Designing a minibinder against a bacterial lipoyl-binding domain-containing protein

The binder covers a patch of this bacterial lipoyl-binding domain-containing protein where loops, strands and helices meet, and where charged side chains lie among nonpolar ones.

Target sequence: MTVEEIHYKRSRFSTRLLENRLYTAGHSWLEHEEDDLWRIGFTKFAVRMLGEIVELGYETSTGAKVETGQVIGWTEGFKAVTDIFSPLTGRFEGFNPAVEGQVTLLTSDPYGKGWLFKIRGRPGEDCLDVQGYVTLLDTTIDKMLGQRHE

Starting binder, 93 residues: EGFFKRFLKKLSDFMSENLSLKARQEIVNAYKDLHKIYKSVSKKVKRERRKAGIDEFEDEIEEEVDNNPEFREKFAEFLKIVAKIVAKDLASQ

In silico complex, binder last:
Amino acid sequence: MTVEEIHYKRSRFSTRLLENRLYTAGHSWLEHEEDDLWRIGFTKFAVRMLGEIVELGYETSTGAKVETGQVIGWTEGFKAVTDIFSPLTGRFEGFNPAVEGQVTLLTSDPYGKGWLFKIRGRPGEDCLDVQGYVTLLDTTIDKMLGQRHE
Amino acid sequence: EGFFKRFLKKLSDFMSENLSLKARQEIVNAYKDLHKIYKSVSKKVKRERRKAGIDEFEDEIEEEVDNNPEFREKFAEFLKIVAKIVAKDLASQ
Repeated sequence: MTVEEIHYKRSRFSTRLLENRLYTAGHSWLEHEEDDLWRIGFTKFAVRMLGEIVELGYETSTGAKVETGQVIGWTEGFKAVTDIFSPLTGRFEGFNPAVEGQVTLLTSDPYGKGWLFKIRGRPGEDCLDVQGYVTLLDTTIDKMLGQRHE
Repeated sequence: EGFFKRFLKKLSDFMSENLSLKARQEIVNAYKDLHKIYKSVSKKVKRERRKAGIDEFEDEIEEEVDNNPEFREKFAEFLKIVAKIVAKDLASQ
């Protein structure tokens, strides 16, 4: 595999996206690590919508069962507060301690060092490949632009 | 939407367009004390409204925050710190 990224741009938003990851309508990414272990984080789009991320917290713990769509935490930024949803059914394997000490990693390296948590389990059926997420971004950004012109 | 929330949204947009990641981190760190006061006021408003049987209270939270003397004092301190960080960062670009 010599190419693992695509570069997306629409309107004034641009980002890299990783071809070998899964994505959700809630703007998270999932990266397979080993066996049934998955690493999850926010996309750059989610981070931009939150603005400057100030704090996050988890309402679950390592070993707890989680289901796809379950609220497992929250995130607060300058522009919004939102829930963190599990994209998988399985068991929570912990959160990123580096982010706990430096939440700005979510902004500076959302696809790498700024990962959020891990779950051992199976991704939900509604997860998207990279092209599906591109389509979602196109639709979402176009709707936001239409609302700004009203 | 209250003045404070509108300010934060505008500040966030300015920061993302104009400031280094280091400066943005410094501003987020400076915001933490003000954020604690915001959360304290929000929690108090929610508790009082639920005791009165009122479920819709977002506008009340924003109004109470905007008029809270401790919050206003810390907000002014925050603005001074932000101005210094912005000036330093832009001068080094």

All structures and outcomes here are computed, with no experimental confirmation. Each trial makes swaps in the reference, the best binder so far.

In the binder, Asp13 in helix 1 forms a salt bridge with target Lys79, and Val28 in helix 2 rests against target Glu52. What would you expect from D13I+V28A? Expect much weaker binding. Ile13 has no lasting contact, Ala28 hardly reaches Glu52, and binder Lys9 leaves Lys79. Lost charge pairing and lost packing may both contribute. The starting design remains the reference.

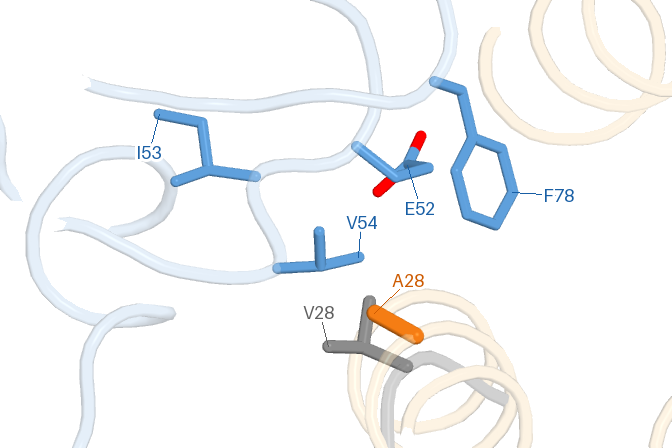
V28A is shown with the old side chain in gray, the new one in orange, and target Glu52, Ile53, Val54 and Phe78 in blue. In every panel, a dashed line is a polar contact in that particular model; a bond that most other predictions lack is treated as absent in the text.

Binder Ser16 in helix 1 only grazes target Glu52, while binder Asn67 in helix 3 has no stable target contact. Does binding go down after S16E+N67K? No, it is predicted to go up, and this becomes the reference. Glu16 forms a salt bridge with target Arg48, and binder Val28 gains contact with target Val54. Lys67 stays out of the interface, so the new charge pair is the likelier cause, though neither swap is tested alone.

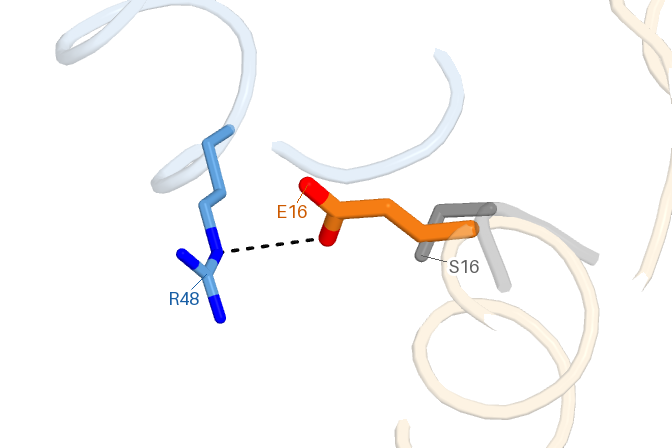
S16E is shown beside target Arg48.

Binder Ser12 in helix 1 hydrogen-bonds to the backbone of target Glu52 and lies against target loop residues Phe78 and Lys79. Binder Leu21 in helix 2 touches target Ser108. Would S12A+L21Q lose grip? No, its predicted grip tightens, and both swaps are kept. Ala12 retains the packing without the hydrogen bond, Gln21 still meets Ser108, and binder Arg24 settles against Glu52. Alanine may suit a snug helical site, and glutamine a polar neighbor.

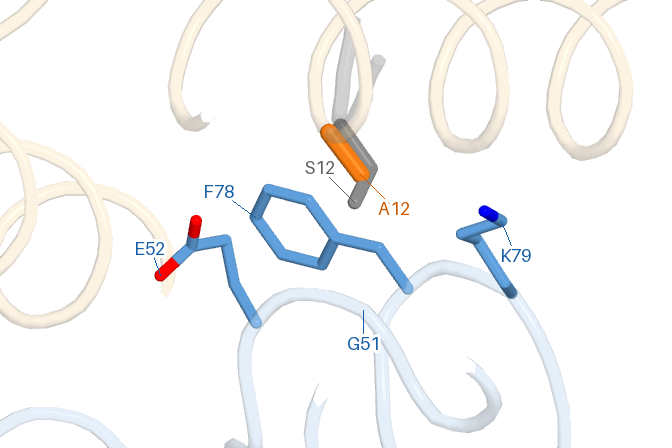
S12A is shown among target Gly51, Glu52, Phe78 and Lys79.

Binder Met15 in helix 1 touches target Glu52 and Phe78. Binder His35 in helix 2 hydrogen-bonds to target Glu55 and touches target Glu76. What should M15L+H35R do? Expect weaker binding, so the reference stands. Arg35 forms salt bridges with both Glu55 and Glu76, and hydrogen bonds appear elsewhere, but Leu15 misses Phe78, and binder Lys9 and Val28 each lose packing. These losses may outweigh the polar gains.

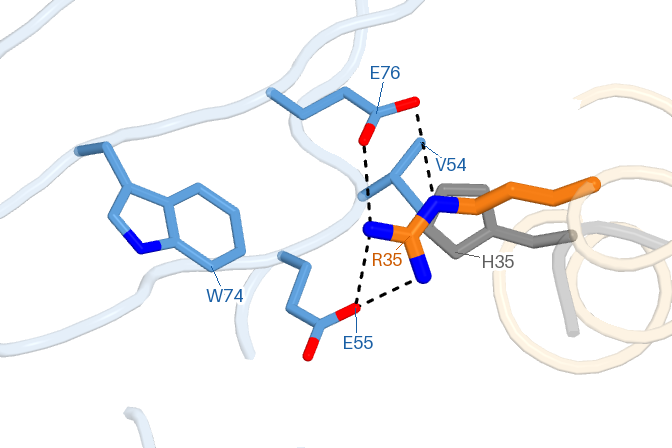
H35R is shown with target Val54, Glu55, Trp74 and Glu76.

In the binder's first helix, Leu11 and Ala12 both lean on target Phe78, and Ala12 also meets target Lys79. Does binding fall with L11V+A12L? Yes, it is predicted to fall sharply, and the swaps are dropped. The variant cannot be placed reliably on the target, so its contacts are unknown. Leucine may be too bulky at position 12, and valine is both shorter and less suited to a helix than the leucine it replaces.

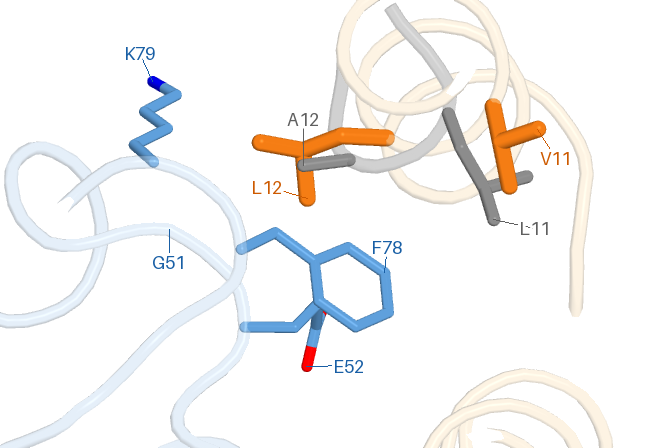
L11V+A12L is shown with target Gly51, Glu52, Phe78 and Lys79.

In the binder's second helix, Gln25 hydrogen-bonds to target Thr104, while Lys32 has no regular target partner. Would Q25D+K32L loosen the grip? No, the modelled grip tightens, making this the reference. Asp25 touches Thr104 without the hydrogen bond, and Leu32 reaches target Val54 and Val103, although binder Val28 leaves Val54. Covering these nonpolar valines with leucine is a plausible source of the gain, but the swaps are not separated.

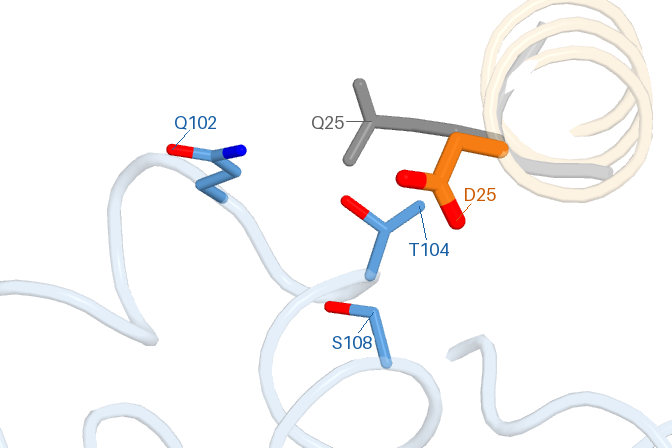
Q25D is shown near target Gln102, Thr104 and Ser108.

Binder Lys9 in helix 1 lies along target Lys79, and binder Val41 in helix 2 is outside the interface. What would you expect from K9R+V41I? Expect roughly unchanged binding, with neither swap kept. Arg9 still meets Lys79, and Ile41 finds no target partner. Both swaps conserve side-chain character, which probably explains the small effect.

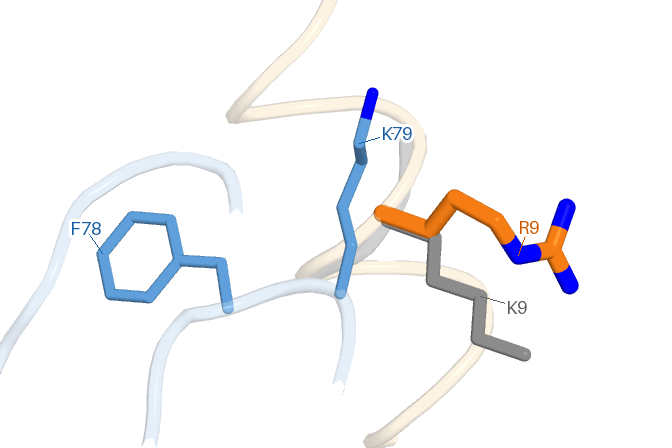
K9R is shown with target Phe78 and Lys79.

Binder Ala12 now nestles against target Gly51, Phe78 and Lys79, and binder Gln21 touches target Ser108. Does binding go down when A12S+Q21L restores the starting residues? Yes, predicted binding goes down, and the reference stays. Ser12 lacks the Gly51 contact, Leu21 only brushes Ser108, and binder Met15 loses Phe78. This agrees with the earlier forward swaps, though it still does not show which position matters more.

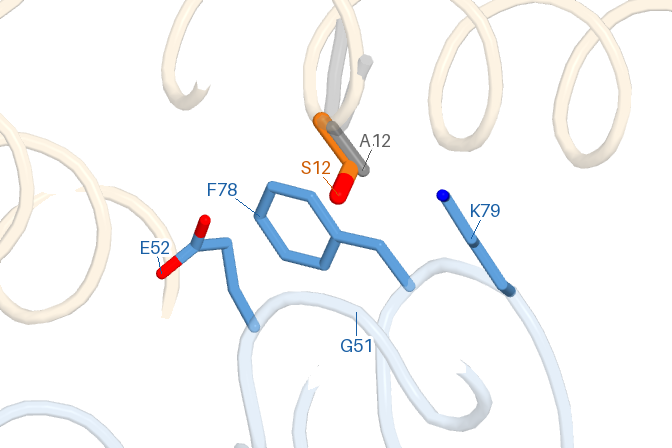
A12S is shown among target Gly51, Glu52, Phe78 and Lys79.

Binder Phe3, early in helix 1, makes no lasting target contact, while binder Lys9 touches target Lys79. Would F3Y+K9R lose grip? No, its predicted grip is about the same, and the reference is unchanged. Tyr3 stays off the target and Arg9 keeps the existing contact, so the added hydroxyl seems to offer the interface nothing.

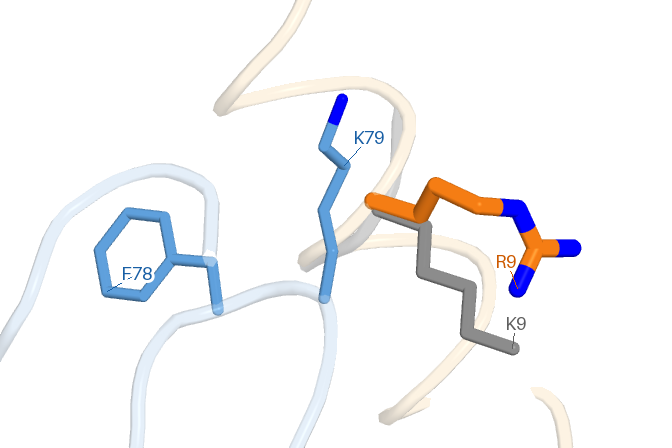
K9R is shown beside target Phe78 and Lys79.

What about K9R+K51E, which pairs the same swap beside target Lys79 with a charge reversal at binder Lys51, a helix 2 residue outside the interface? Expect similar binding, so neither swap is carried forward. Arg9 lies against Lys79, and Glu51 has no stable target contact. The reversal is probably tolerated because it has no close partner to attract or repel.

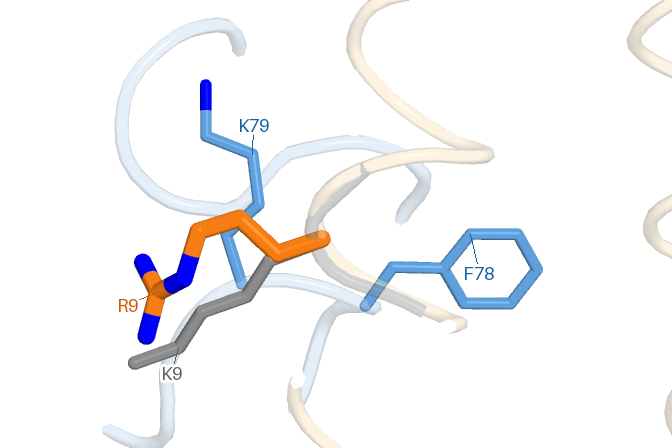
Target Phe78 and Lys79 are drawn next to K9R.

Binder Ile54 sits in a loop without a target partner, and binder Lys9 still rests on target Lys79. Does binding drop after K9R+I54L? No, it is predicted to stay about level, and the reference holds. Leu54 remains out of contact, while Arg9 adds a hydrogen bond to the Lys79 backbone. That bond is absent from the other Arg9 variants, so it may be marginal.

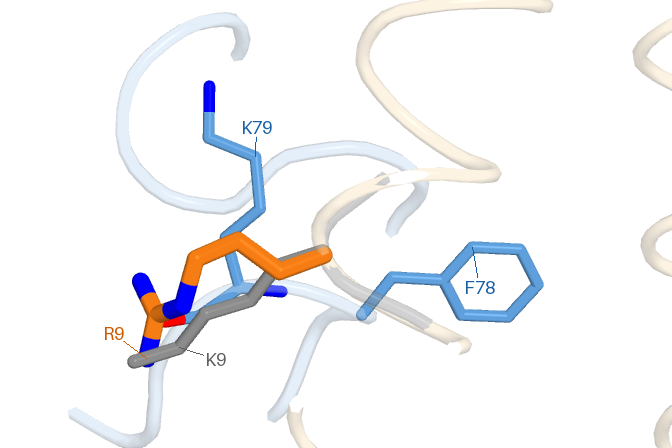
K9R appears alongside target Phe78 and Lys79.

Binder Asp25 and Val28 both touch target Thr104, and Val28 also meets target Glu52. Would D25Y+V28N lose grip? Yes, its computed grip loosens greatly, and it is set aside. Tyr25 hydrogen-bonds to target Gln102 and Asn28 to Glu52, but binder Arg24 no longer lies closely against Glu52. Polar groups must shed water to enter an interface, so asparagine's new bond may not repay the loss of valine. The bulky tyrosine could also contribute.

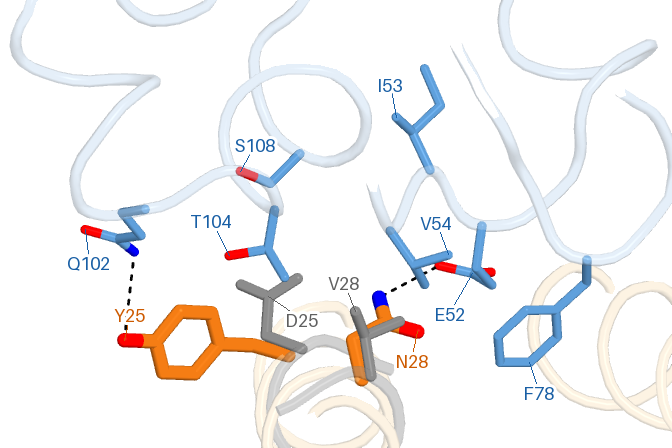
D25Y+V28N is shown with target residues including Glu52, Val54, Gln102 and Thr104.

Binder Ala12 fits against target Gly51, Phe78 and Lys79, while binder Arg24 in helix 2 forms a salt bridge with target Glu52. What would you expect from A12T+R24Q? Expect much weaker binding, leaving the reference in place. Thr12 retains only Lys79, Gln24 scarcely reaches Glu52, and binder Leu11 loses Phe78. Crowding by the branched threonine and removal of the charge pair are both plausible causes.

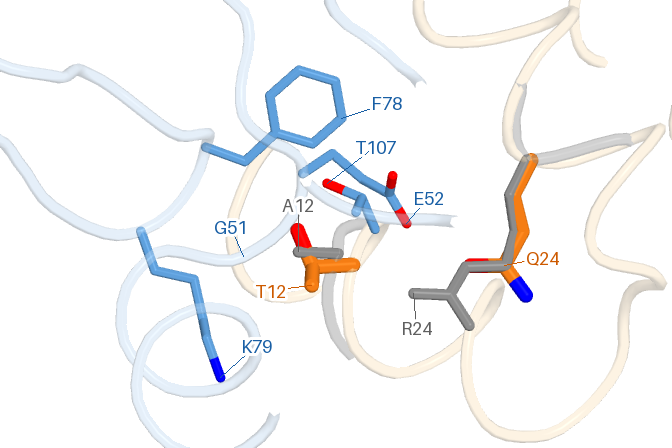
A12T+R24Q is shown with target Gly51, Glu52, Phe78, Lys79 and Thr107.

Binder Asp25 touches target Thr104. Binder His35 lies across target strand residues Val54, Glu55 and Glu76, hydrogen-bonding to Glu55. Does binding go down with D25Q+H35R? Yes, it is predicted to weaken, and neither swap is kept. Gln25 still meets Thr104, Arg35 pairs with both glutamates, and binder Val28 gains target Phe78. However, binder Lys5 loses its salt bridge to Glu76, and binder Leu32 leaves target Val54 and Val103. Arginine may gain its bridges at its neighbors' expense, though it is never tested alone.

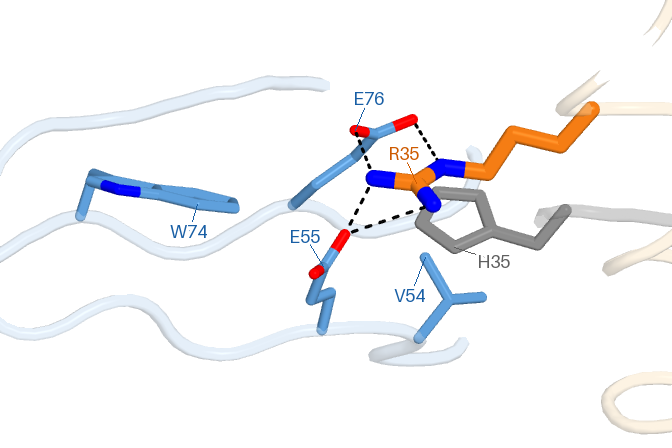
H35R is shown facing target Val54, Glu55, Trp74 and Glu76.

Binder Glu16 forms a salt bridge with target Arg48, and binder Gln21 rests on target Ser108. Would E16S+Q21E lose grip? Yes, its predicted grip is far looser, so the reference stays. Ser16 hardly meets Arg48, Glu21 takes over the bridge instead of touching Ser108, and binder Asp25 loses target Thr104. A bridge from helix 2 seems a poor substitute for the arrangement it replaces.

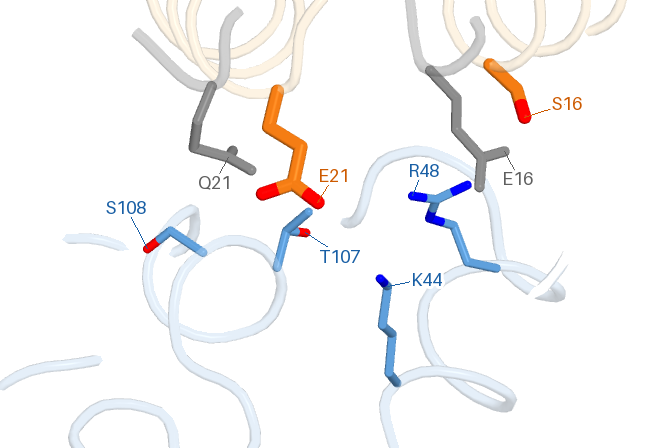
E16S+Q21E is shown with target Lys44, Arg48, Thr107 and Ser108.

Binder Leu8 in helix 1 presses on target Phe78, which binder Ala12 also touches, along with target Gly51 and Lys79. What should L8F+A12K do? Expect far weaker binding, and no change of reference. No dependable bound arrangement emerges, so contacts cannot explain the result. Crowding would fit the poor showing of the variants with leucine or threonine at position 12, but Phe8 may share responsibility.

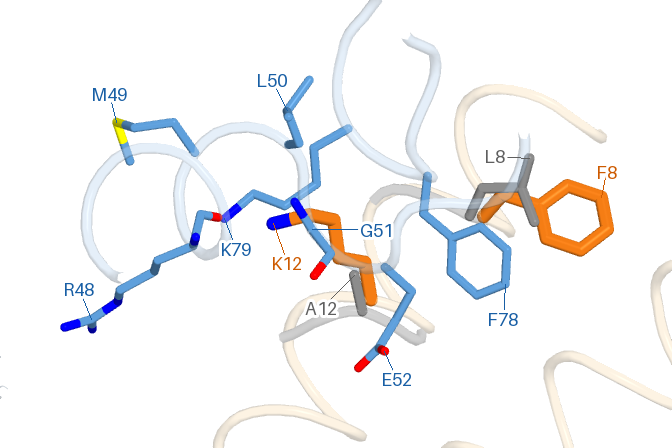
L8F+A12K is laid onto the earlier design's pose, near target residues including Gly51, Glu52, Phe78 and Lys79.

Binder Glu17 in helix 1 forms a salt bridge with target Arg12, as binder Arg24 does with target Glu52. Does binding fall after E17I+R24E? Yes, predicted binding falls steeply, and the swaps are discarded. Ile17 has no lasting target contact, and Glu24 brings its negative charge close to Glu52. The lost bridges and the added repulsion probably act together.

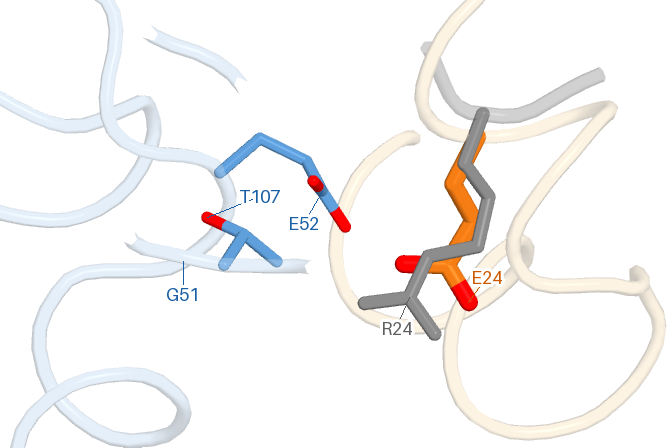
R24E is shown with target Gly51, Glu52 and Thr107.

The best design overall carries S12A+S16E+L21Q+Q25D+K32L+N67K. It is predicted to bind far better than the start, and its interface is modelled with confidence.

Final sequence: EGFFKRFLKKLADFMEENLSQKARDEIVNAYLDLHKIYKSVSKKVKRERRKAGIDEFEDEIEEEVDKNPEFREKFAEFLKIVAKIVAKDLASQ

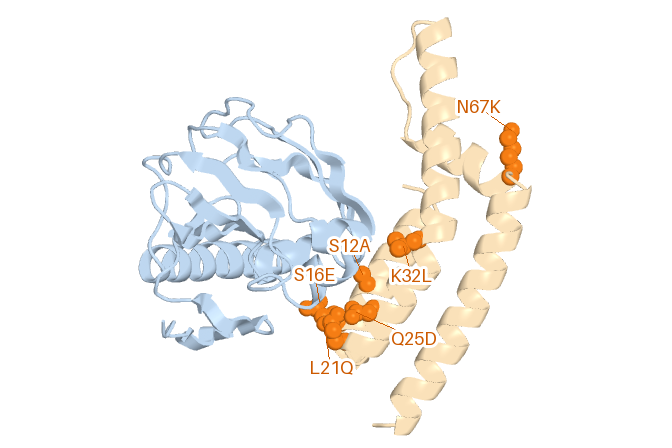
The whole final complex is shown with the target in pale blue, the binder in pale orange, and side chains that differ from the start as orange spheres.

What does this target want from a binder? Because the swaps come in pairs, preferences at single positions are inferences. The predictions favor a nonpolar cluster around target Phe78, supplied by binder Leu8, Leu11, Met15 and Tyr31, with a small alanine at position 12. Along helix 2 they favor valine at 28, leucine at 32 against target Val54 and Val103, and neutral, polar glutamine at 21.

Around that cluster they favor complementary charges. The binder's acidic Asp13, Glu16 and Glu17 meet target Lys79, Arg48 and Arg12, respectively. Binder Arg24 meets target Glu52, binder Lys5 and Lys39 meet target Glu76, and binder His35 hydrogen-bonds to target Glu55. The predictions argue against larger side chains at binder position 12, removing or reversing the charge at 24, a smaller or polar residue at 28, and trading established packing for extra polar bonds.